# Substitutions in a nanobody designed against a bacterial plasmid stabilization protein

The target was a bacterial plasmid stabilization protein: MPDTYKLLILSTAAKELQSLREPNYSRIKQRILLLASNPHPRGSSKLTGREGWRIRAGDYRIIYEISDEDKSVTNLHIGHRRNVYKNL

Starting nanobody (VHH), numbered sequentially along the chain: QVQLVETGGGLVQPGGSLRLSCTASGFTFSNYSMNWVRQAPGKGLEWLSGINHNASILYYADSVKGRFTISRDNAKNTLYLQMNSLQPDDTAVYFCAKGEREDDDGLDFRGPFSYWGQGTQVTVSS

All structures and binding outcomes were computed, and none was measured.

## 1. p.Phe109Tyr and p.Arg110Glu

With p.Phe109Tyr and p.Arg110Glu in CDR3, the design was predicted to bind far worse than the starting nanobody, which served as the template. Binder Phe109 had rested against target Ser11 and Ala14, and Arg110 against target Lys15 despite their shared positive charge. Glutamate might have seemed a better partner for that lysine, but no reliable complex was obtained, and the effects of the two substitutions could not be separated.

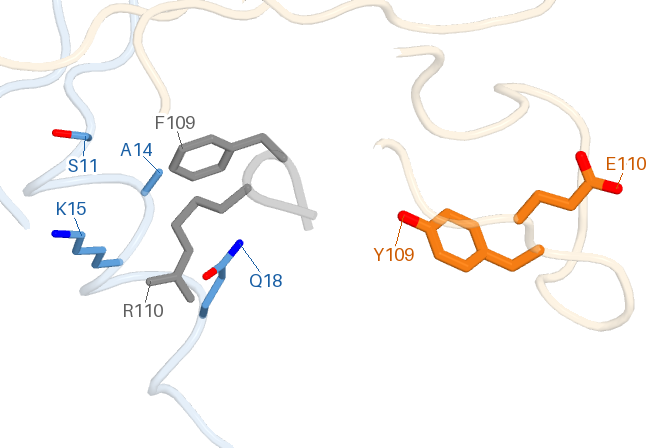
Substitutions p.Phe109Tyr and p.Arg110Glu are overlaid on the template's pose, with old side chains gray, new ones orange, and target Ser11, Ala14, Lys15 and Gln18 blue. The close-ups each come from a single predicted structure, whose polar contacts are dashed; the text goes by what most predictions agree on, which may be fewer bonds.

## 2. p.Asp108Asn and p.Phe109Pro

Combining p.Asp108Asn and p.Phe109Pro left predicted binding about the same, and the template was kept. The neutral Asn108 settled against target Gln18, which the aspartate had only grazed. Pro109 retained the contact with target Ala14 but not Ser11, while binder Leu107 reached target Leu33. An aromatic ring at position 109 thus appeared dispensable.

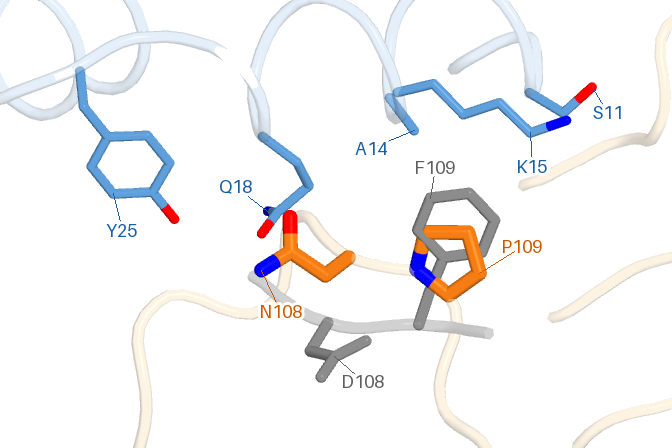
Substitutions p.Asp108Asn and p.Phe109Pro are shown with target Ser11, Ala14 and Gln18.

## 3. p.Phe109Asn and p.Arg110Trp

The design carrying p.Phe109Asn and p.Arg110Trp was predicted to bind far worse. It put a small amide where phenylalanine had met target Ser11 and Ala14, and a rigid indole where the flexible arginine had lain along target Lys15. The nanobody could not be placed with confidence. Since the ring at position 109 had been expendable in design 2, suspicion fell tentatively on position 110.

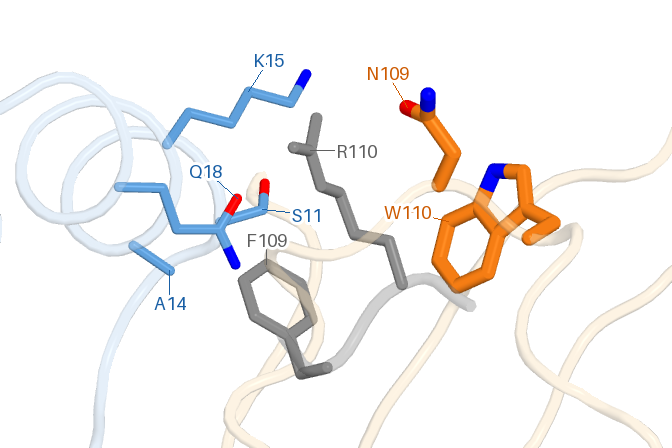
Substitutions p.Phe109Asn and p.Arg110Trp are overlaid on the template's pose near target Ser11, Ala14 and Lys15.

## 4. p.Leu58Ser and p.Tyr59Ile

In CDR2, p.Leu58Ser and p.Tyr59Ile made no appreciable difference to predicted binding and were not adopted. Ser58 gave up the leucine's packing against target Leu8 but kept the main-chain hydrogen bonds to target Leu7 and Ile9, which involve no side-chain atoms. Ile59 touched target Ala14 as well as Ile9. Elsewhere, binder Lys65 formed a salt bridge with target Glu65, binder Leu107 met target Ile9, and binder Arg110 left target Lys15. Gains and losses may have cancelled.

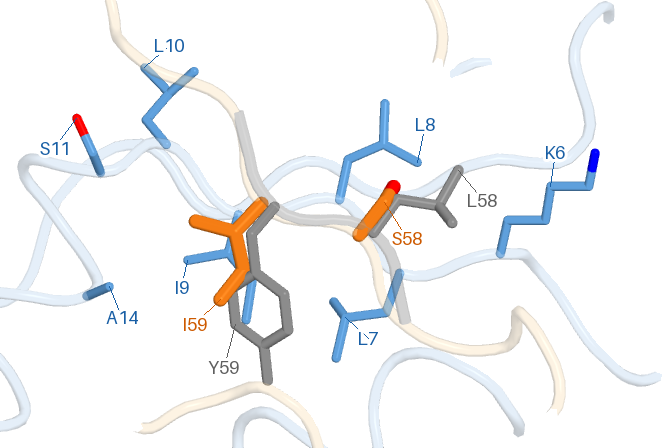
Substitutions p.Leu58Ser and p.Tyr59Ile are shown beside target Leu7, Leu8, Ile9 and Ala14.

## 5. p.Gly106Glu and p.Arg110Thr

Predicted binding was far worse after p.Gly106Glu and p.Arg110Thr, and no dependable pose emerged. Binder Gly106 had made no consistent target contact, although replacing a glycine can restrict the shapes open to a loop. The short, branched threonine was unlikely to reproduce the arginine's reach to target Lys15. A poor result had again accompanied the loss of Arg110.

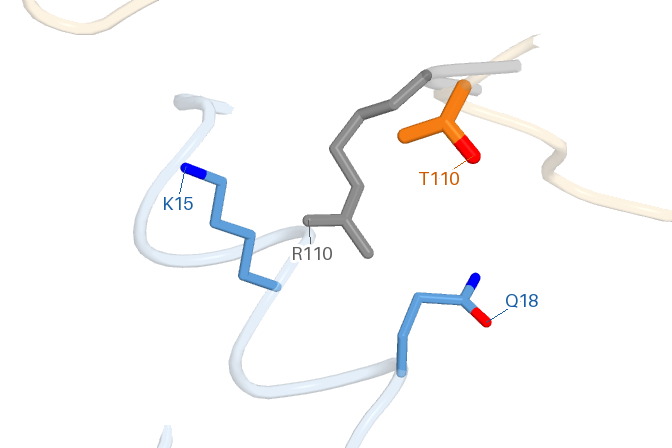
Substitution p.Arg110Thr is shown with target Lys15 and Gln18.

## 6. p.Ile57Ser and p.Phe109Leu

Pairing p.Ile57Ser with p.Phe109Leu gave a design predicted to bind far worse. Binder Ile57 had covered Leu7 and Ile9 on the target strand, a hydrophobic surface poorly suited to a small hydroxyl side chain. Leucine preserved the nonpolar character of position 109, which had faced target Ser11 and Ala14. The serine therefore seemed the likelier cause, though there was no trustworthy complex to inspect.

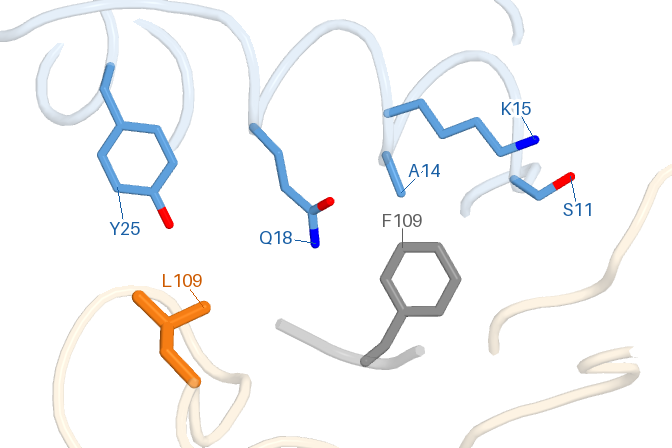
Substitution p.Phe109Leu is overlaid on the template's pose near target Ser11, Ala14 and Gln18.

## 7. p.Tyr59Ser and p.Leu107Asn

With p.Tyr59Ser and p.Leu107Asn, the nanobody was predicted to bind far worse, and its placement became uncertain. Binder Tyr59 had packed against target Ile9, a contact that serine was probably too small to maintain. Binder Leu107 had used its backbone to hydrogen-bond to target Gln18. Asparagine could in principle do the same, so any harm there more plausibly came from losing the hydrophobic side chain.

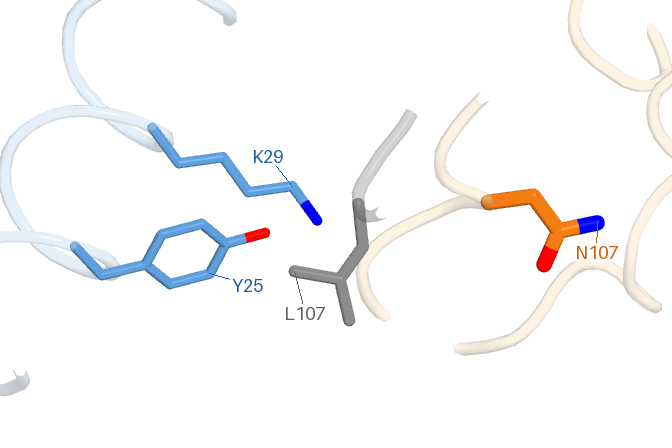
Substitution p.Leu107Asn is overlaid on the template's pose near target Tyr25 and Lys29.

## 8. p.Gly106Asp and p.Asp108Thr

The design carrying p.Gly106Asp and p.Asp108Thr was predicted to bind better and became the template. Asp106, like the glycine, had no stable partner. Thr108 packed against target Leu17 and Gln18, where aspartate had only brushed Gln18; an uncharged side chain with a methyl group plausibly suited the leucine better. Binder Leu107 also engaged the hydrophobic target residues Ile32 and Leu33. These gains apparently outweighed the packing that binder Ile57, Phe109 and Arg110 lost with target Ile9, Ala14 and Lys15, respectively.

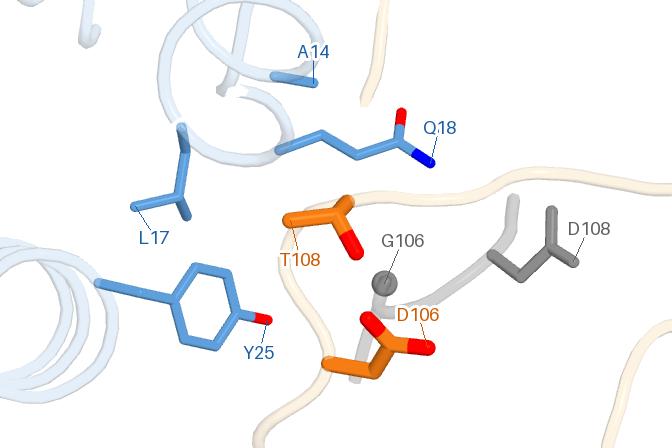
Substitutions p.Gly106Asp and p.Asp108Thr are shown near target Leu17, Gln18 and Tyr25, with the old binder overlaid on the new pose.

## 9. p.Ser56Val, p.Ile57Thr and p.Thr108Phe

Together, p.Ser56Val, p.Ile57Thr and p.Thr108Phe made predicted binding far worse than that of the new template. Binder Ser56 had shared a main-chain hydrogen bond with target Leu7, against which Ile57 had packed. Threonine made position 57 more polar, while phenylalanine may have been too bulky for the site beside target Leu17 and Gln18. Without a reliable pose, neither explanation could be confirmed.

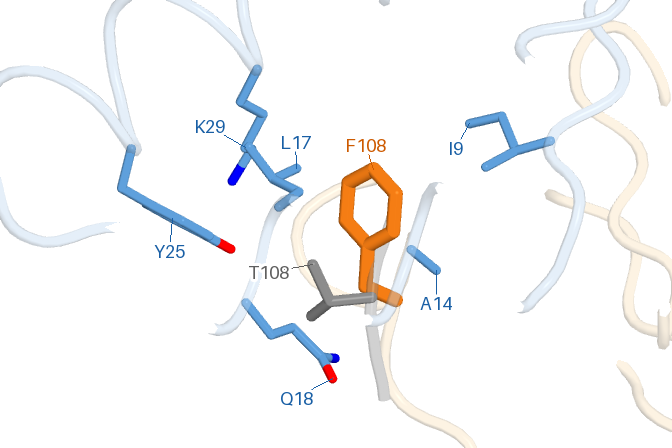
Substitution p.Thr108Phe is shown with target Ala14, Leu17, Gln18 and Tyr25.

## 10. p.Met34Ile and p.Asp105Asn

With p.Met34Ile in CDR1 and p.Asp105Asn in CDR3, the design was predicted to bind far better, and it replaced the template. The contacts did not explain this gain. Position 34 had no persistent target contact before or after, and Asn105 only skimmed target Lys29, where aspartate had skimmed Lys29 and Leu33. Altered packing within the nanobody, or one less charge in its acidic CDR3, might have favored the bound conformation.

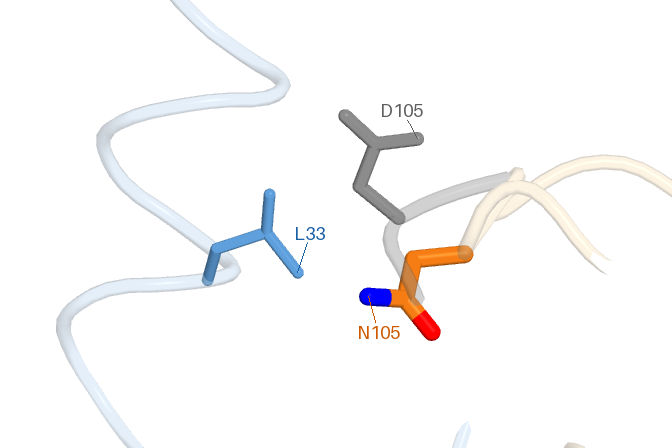
Substitution p.Asp105Asn is shown with target Leu33.

## 11. p.Ser56Trp, p.Tyr59Leu and p.Phe109Thr

Adding p.Ser56Trp, p.Tyr59Leu and p.Phe109Thr gave a design predicted to bind better, which became the template. Trp56 kept the main-chain hydrogen bond to target Leu7 and spread its indole across target Met1, Leu7, Leu33 and Ala36, a nonpolar patch that serine was too small to cover. Leu59 touched target Ile9 more lightly than tyrosine had, and Thr109 lost the phenylalanine's marginal contact with target Ala14. Binder Arg110 again packed against target Lys15. Tryptophan was the most plausible source of the gain, but it was not tested alone.

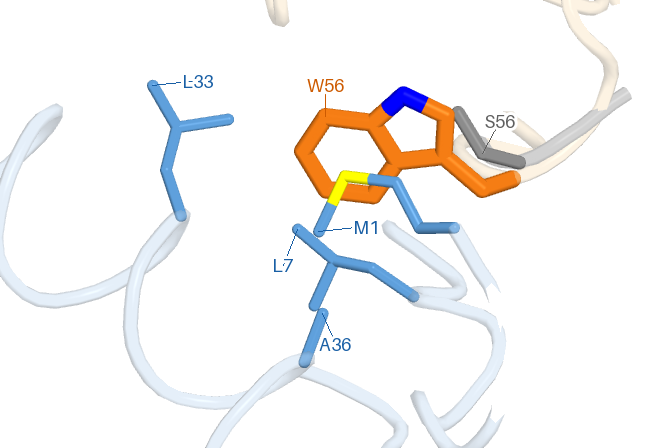
Substitution p.Ser56Trp is shown with target Met1, Leu7, Leu33 and Ala36.

## 12. p.Leu59Met, p.Leu107Val and p.Arg110Gln

After p.Leu59Met, p.Leu107Val and p.Arg110Gln, the nanobody was predicted to bind worse. Binder Leu107 had nestled among target Leu17, Lys29, Ile32 and Leu33, whereas the shorter valine met only Ile9. Binder Arg110 had lain against target Lys15 and hydrogen-bonded to Gln18, but glutamine merely grazed target Ser11, Ala14 and Lys15. Met59 stayed peripheral, near target Ile9 and Ala14. New packing between binder Asn105 and target Leu33 apparently did not compensate.

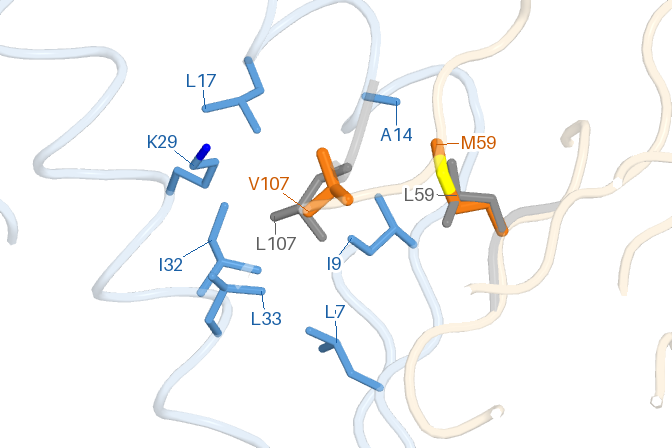
Substitutions p.Leu107Val and p.Leu59Met are shown with target Ile9, Leu17, Lys29, Ile32 and Leu33.

## 13. p.Ala55Val and p.Thr108Pro

The design with p.Ala55Val and p.Thr108Pro was predicted to bind about as well as the template, which was retained. Val55 lacked the alanine's backbone hydrogen bond to target Lys6, and Pro108 lacked the threonine's packing against target Leu17 and Gln18. Binder Leu107 exchanged target Leu17 and Ile32 for Ile9, and the charge of binder Arg110 moved near target Lys15. The contacts did not account for the tolerance of these losses.

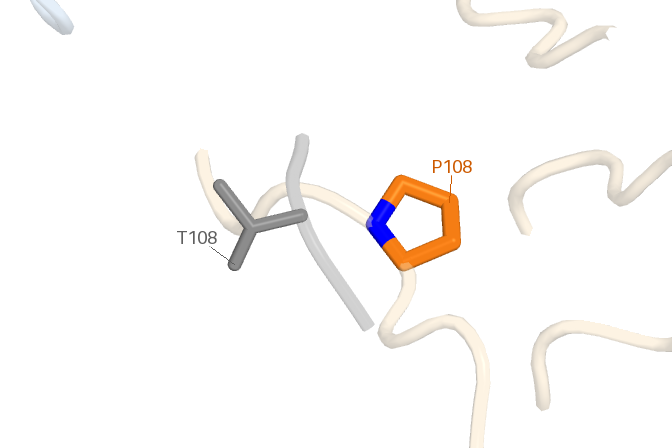
Substitution p.Thr108Pro is shown with the old binder overlaid on the new pose and no target residue near enough to draw.

## 14. p.Ile57Phe and p.Asp104Ser

Far worse binding was predicted for p.Ile57Phe with p.Asp104Ser. Binder Ile57 had lightly touched target Leu7, Ile9 and Leu33, while phenylalanine pressed against Leu7 alone. Ser104 lost a faint contact with target Lys29. Binder Ala55 lost its hydrogen bond to target Lys6, and Arg110 its packing against target Lys15.

There were also gains: binder Lys65 paired with target Glu65, and binder Asn105 made a backbone hydrogen bond to target Lys29 and packed against Leu33. The contacts alone therefore did not explain so large a decline, although the ring may have crowded CDR2 against the target strand.

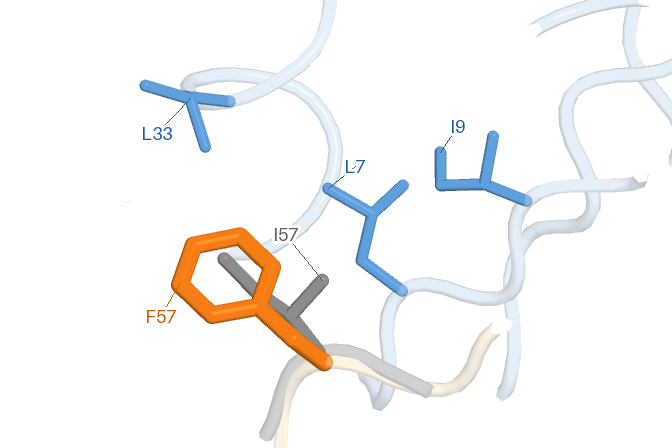
Substitution p.Ile57Phe is shown with target Leu7, Ile9 and Leu33.

## 15. p.Ala55Tyr, p.Trp56Tyr and p.Ile57Leu

The adjacent substitutions p.Ala55Tyr, p.Trp56Tyr and p.Ile57Leu produced a design predicted to bind far worse. Tyr56 kept the main-chain bond to target Leu7 but lay against target Thr4, leaving the patch that tryptophan had covered. Tyr55 lost the hydrogen bond to target Lys6, and binder Arg110 no longer packed against target Lys15. Binder Leu57 and Leu58 gained packing against target Leu7 and Lys6, respectively. In this setting, a smaller, more polar aromatic ring did not seem able to stand in for the indole.

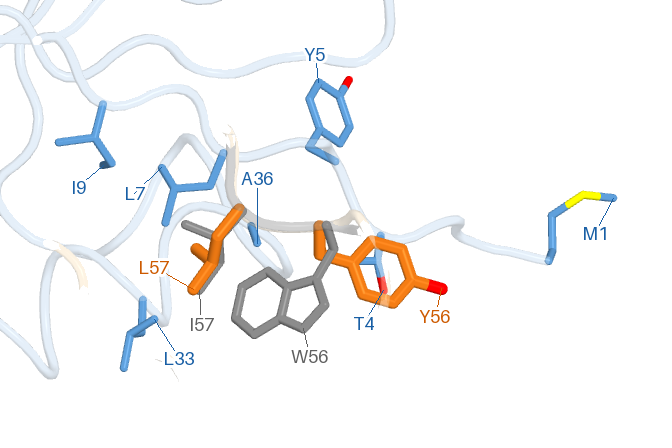
Substitutions p.Trp56Tyr and p.Ile57Leu are shown with target Met1, Thr4, Leu7, Leu33 and Ala36.

## 16. p.Leu58Met and p.Asp106Trp

With p.Leu58Met and p.Asp106Trp, the design was predicted to bind worse. Met58 preserved the leucine's strand contacts and added target Lys6, while binder Ile57 closed against target Leu7. Trp106 found no steady partner, where aspartate had brushed target Tyr25 and Lys29. Beside it, binder Leu107 lost target Ile32 and Leu33, and Thr108 lost target Leu17. These losses pointed to a disturbed CDR3 as the likelier cause.

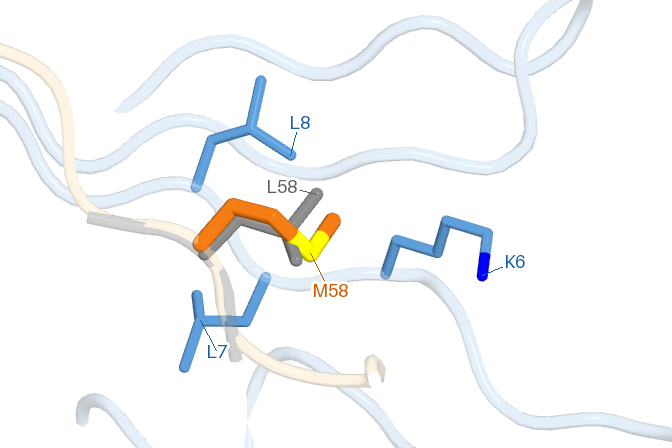
Substitution p.Leu58Met is shown with target Lys6, Leu7 and Leu8.

## 17. p.Leu58Ile, p.Leu59Trp and p.Leu107Glu

Predicted binding became far worse with p.Leu58Ile, p.Leu59Trp and p.Leu107Glu, and no credible complex was found. In the leucine's place, Glu107 would have brought a charge among target Leu17, Ile32 and Leu33, probably a costly arrangement even with target Lys29 nearby. Altered branching at position 58, which had paired with the target strand, and added bulk at position 59 near target Ile9 could also have contributed.

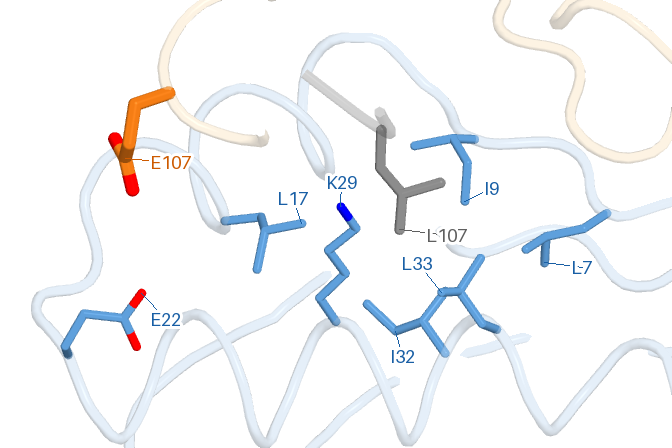
Substitution p.Leu107Glu is overlaid on the template's pose near target Leu17, Lys29, Ile32 and Leu33.

## 18. p.Leu58Trp and p.Leu59Tyr

The design combining p.Leu58Trp and p.Leu59Tyr was predicted to bind far worse and could not be positioned reliably. Binder Leu58 had hydrogen-bonded to the main chain of target Leu7 and Ile9 while resting against Leu8; Leu59 had only grazed target Ile9. Because earlier templates had accommodated Tyr59, the more probable explanation was that tryptophan obstructed the close approach needed for strand pairing.

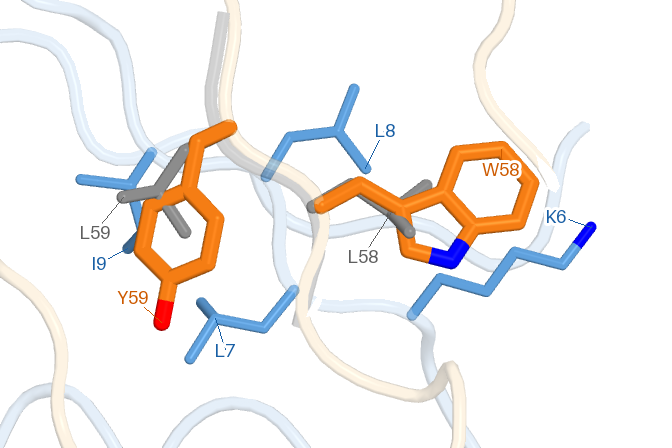
Substitutions p.Leu58Trp and p.Leu59Tyr are shown with target Lys6, Leu7, Leu8 and Ile9.

## 19. p.Asp106Arg, p.Leu107Val and p.Thr108Arg

Following p.Asp106Arg, p.Leu107Val and p.Thr108Arg, the nanobody was predicted to bind far worse. Arg106 hydrogen-bonded to the backbone of target Gln18 and packed against target Tyr25, which aspartate had only brushed. Val107 made backbone hydrogen bonds to both residues and kept target Leu17, but lost Lys29, Ile32 and Leu33. Arg108 retained just a trace of the threonine's contact with target Gln18. Binder Trp56 and Arg110 also lost packing against target Leu7 and Lys15, respectively. The new polar bonds apparently could not replace the nonpolar packing.

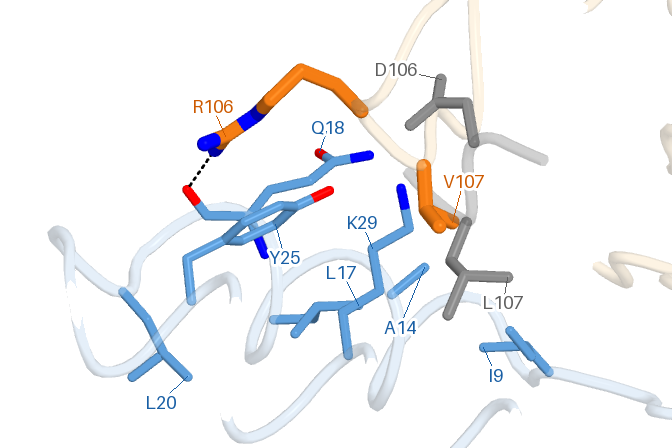
Substitutions p.Asp106Arg and p.Leu107Val are shown with target Leu17, Gln18, Tyr25 and Lys29.

## The resulting design and the target's preferences

Design 11 was the best overall and was predicted to bind far better than the starting nanobody, with a confidently modelled interface. It carried p.Gly106Asp and p.Asp108Thr from design 8, p.Met34Ile and p.Asp105Asn from design 10, and its own p.Ser56Trp, p.Tyr59Leu and p.Phe109Thr.

Final sequence: QVQLVETGGGLVQPGGSLRLSCTASGFTFSNYSINWVRQAPGKGLEWLSGINHNAWILLYADSVKGRFTISRDNAKNTLYLQMNSLQPDDTAVYFCAKGEREDDNDLTTRGPFSYWGQGTQVTVSS

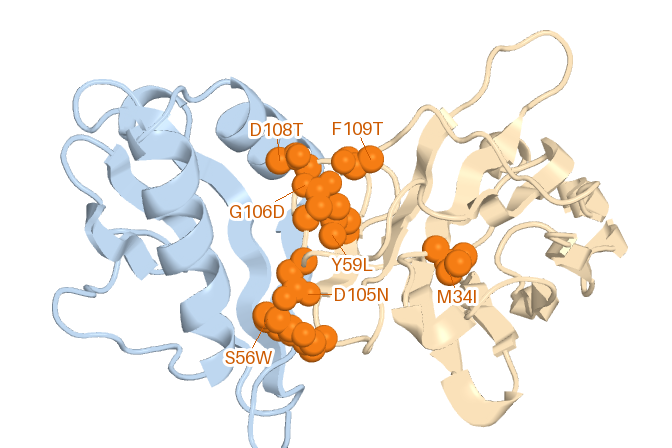
The whole final complex is shown with the target pale blue, the binder pale orange, and side chains that differ from the start as orange spheres.

The predictions favored a binder that paired with the target's strand and covered the nonpolar surface beside it. Binder Trp56, Leu58 and Tyr60 made main-chain hydrogen bonds along target Leu7, Ile9 and Ser11. In the binder framework, Asp62 hydrogen-bonded to target Ser11 and Thr12, and Lys65 packed against target Leu10; positions 60, 62 and 65 were never varied.

Because substitutions always came in groups, side-chain preferences remained inferences. The predictions favored a broad aromatic residue at binder position 56 for target Met1, Leu7, Leu33 and Ala36, isoleucine at 57, and leucine at 107 to reach target Leu17, Ile32 and Leu33. They also favored a compact, uncharged residue at 108, and arginine at 110 despite the nearby target Lys15. Ile34 and Asn105 were favored as a pair for unclear reasons, while positions 59 and 109 accepted some smaller side chains.

Every design that replaced binder Ile57, Leu107 or Arg110 was predicted to bind worse or far worse. The predictions also argued against very bulky residues at binder positions 58, 106 and 108, and against trading the hydrophobic packing of CDR3 for additional polar contacts.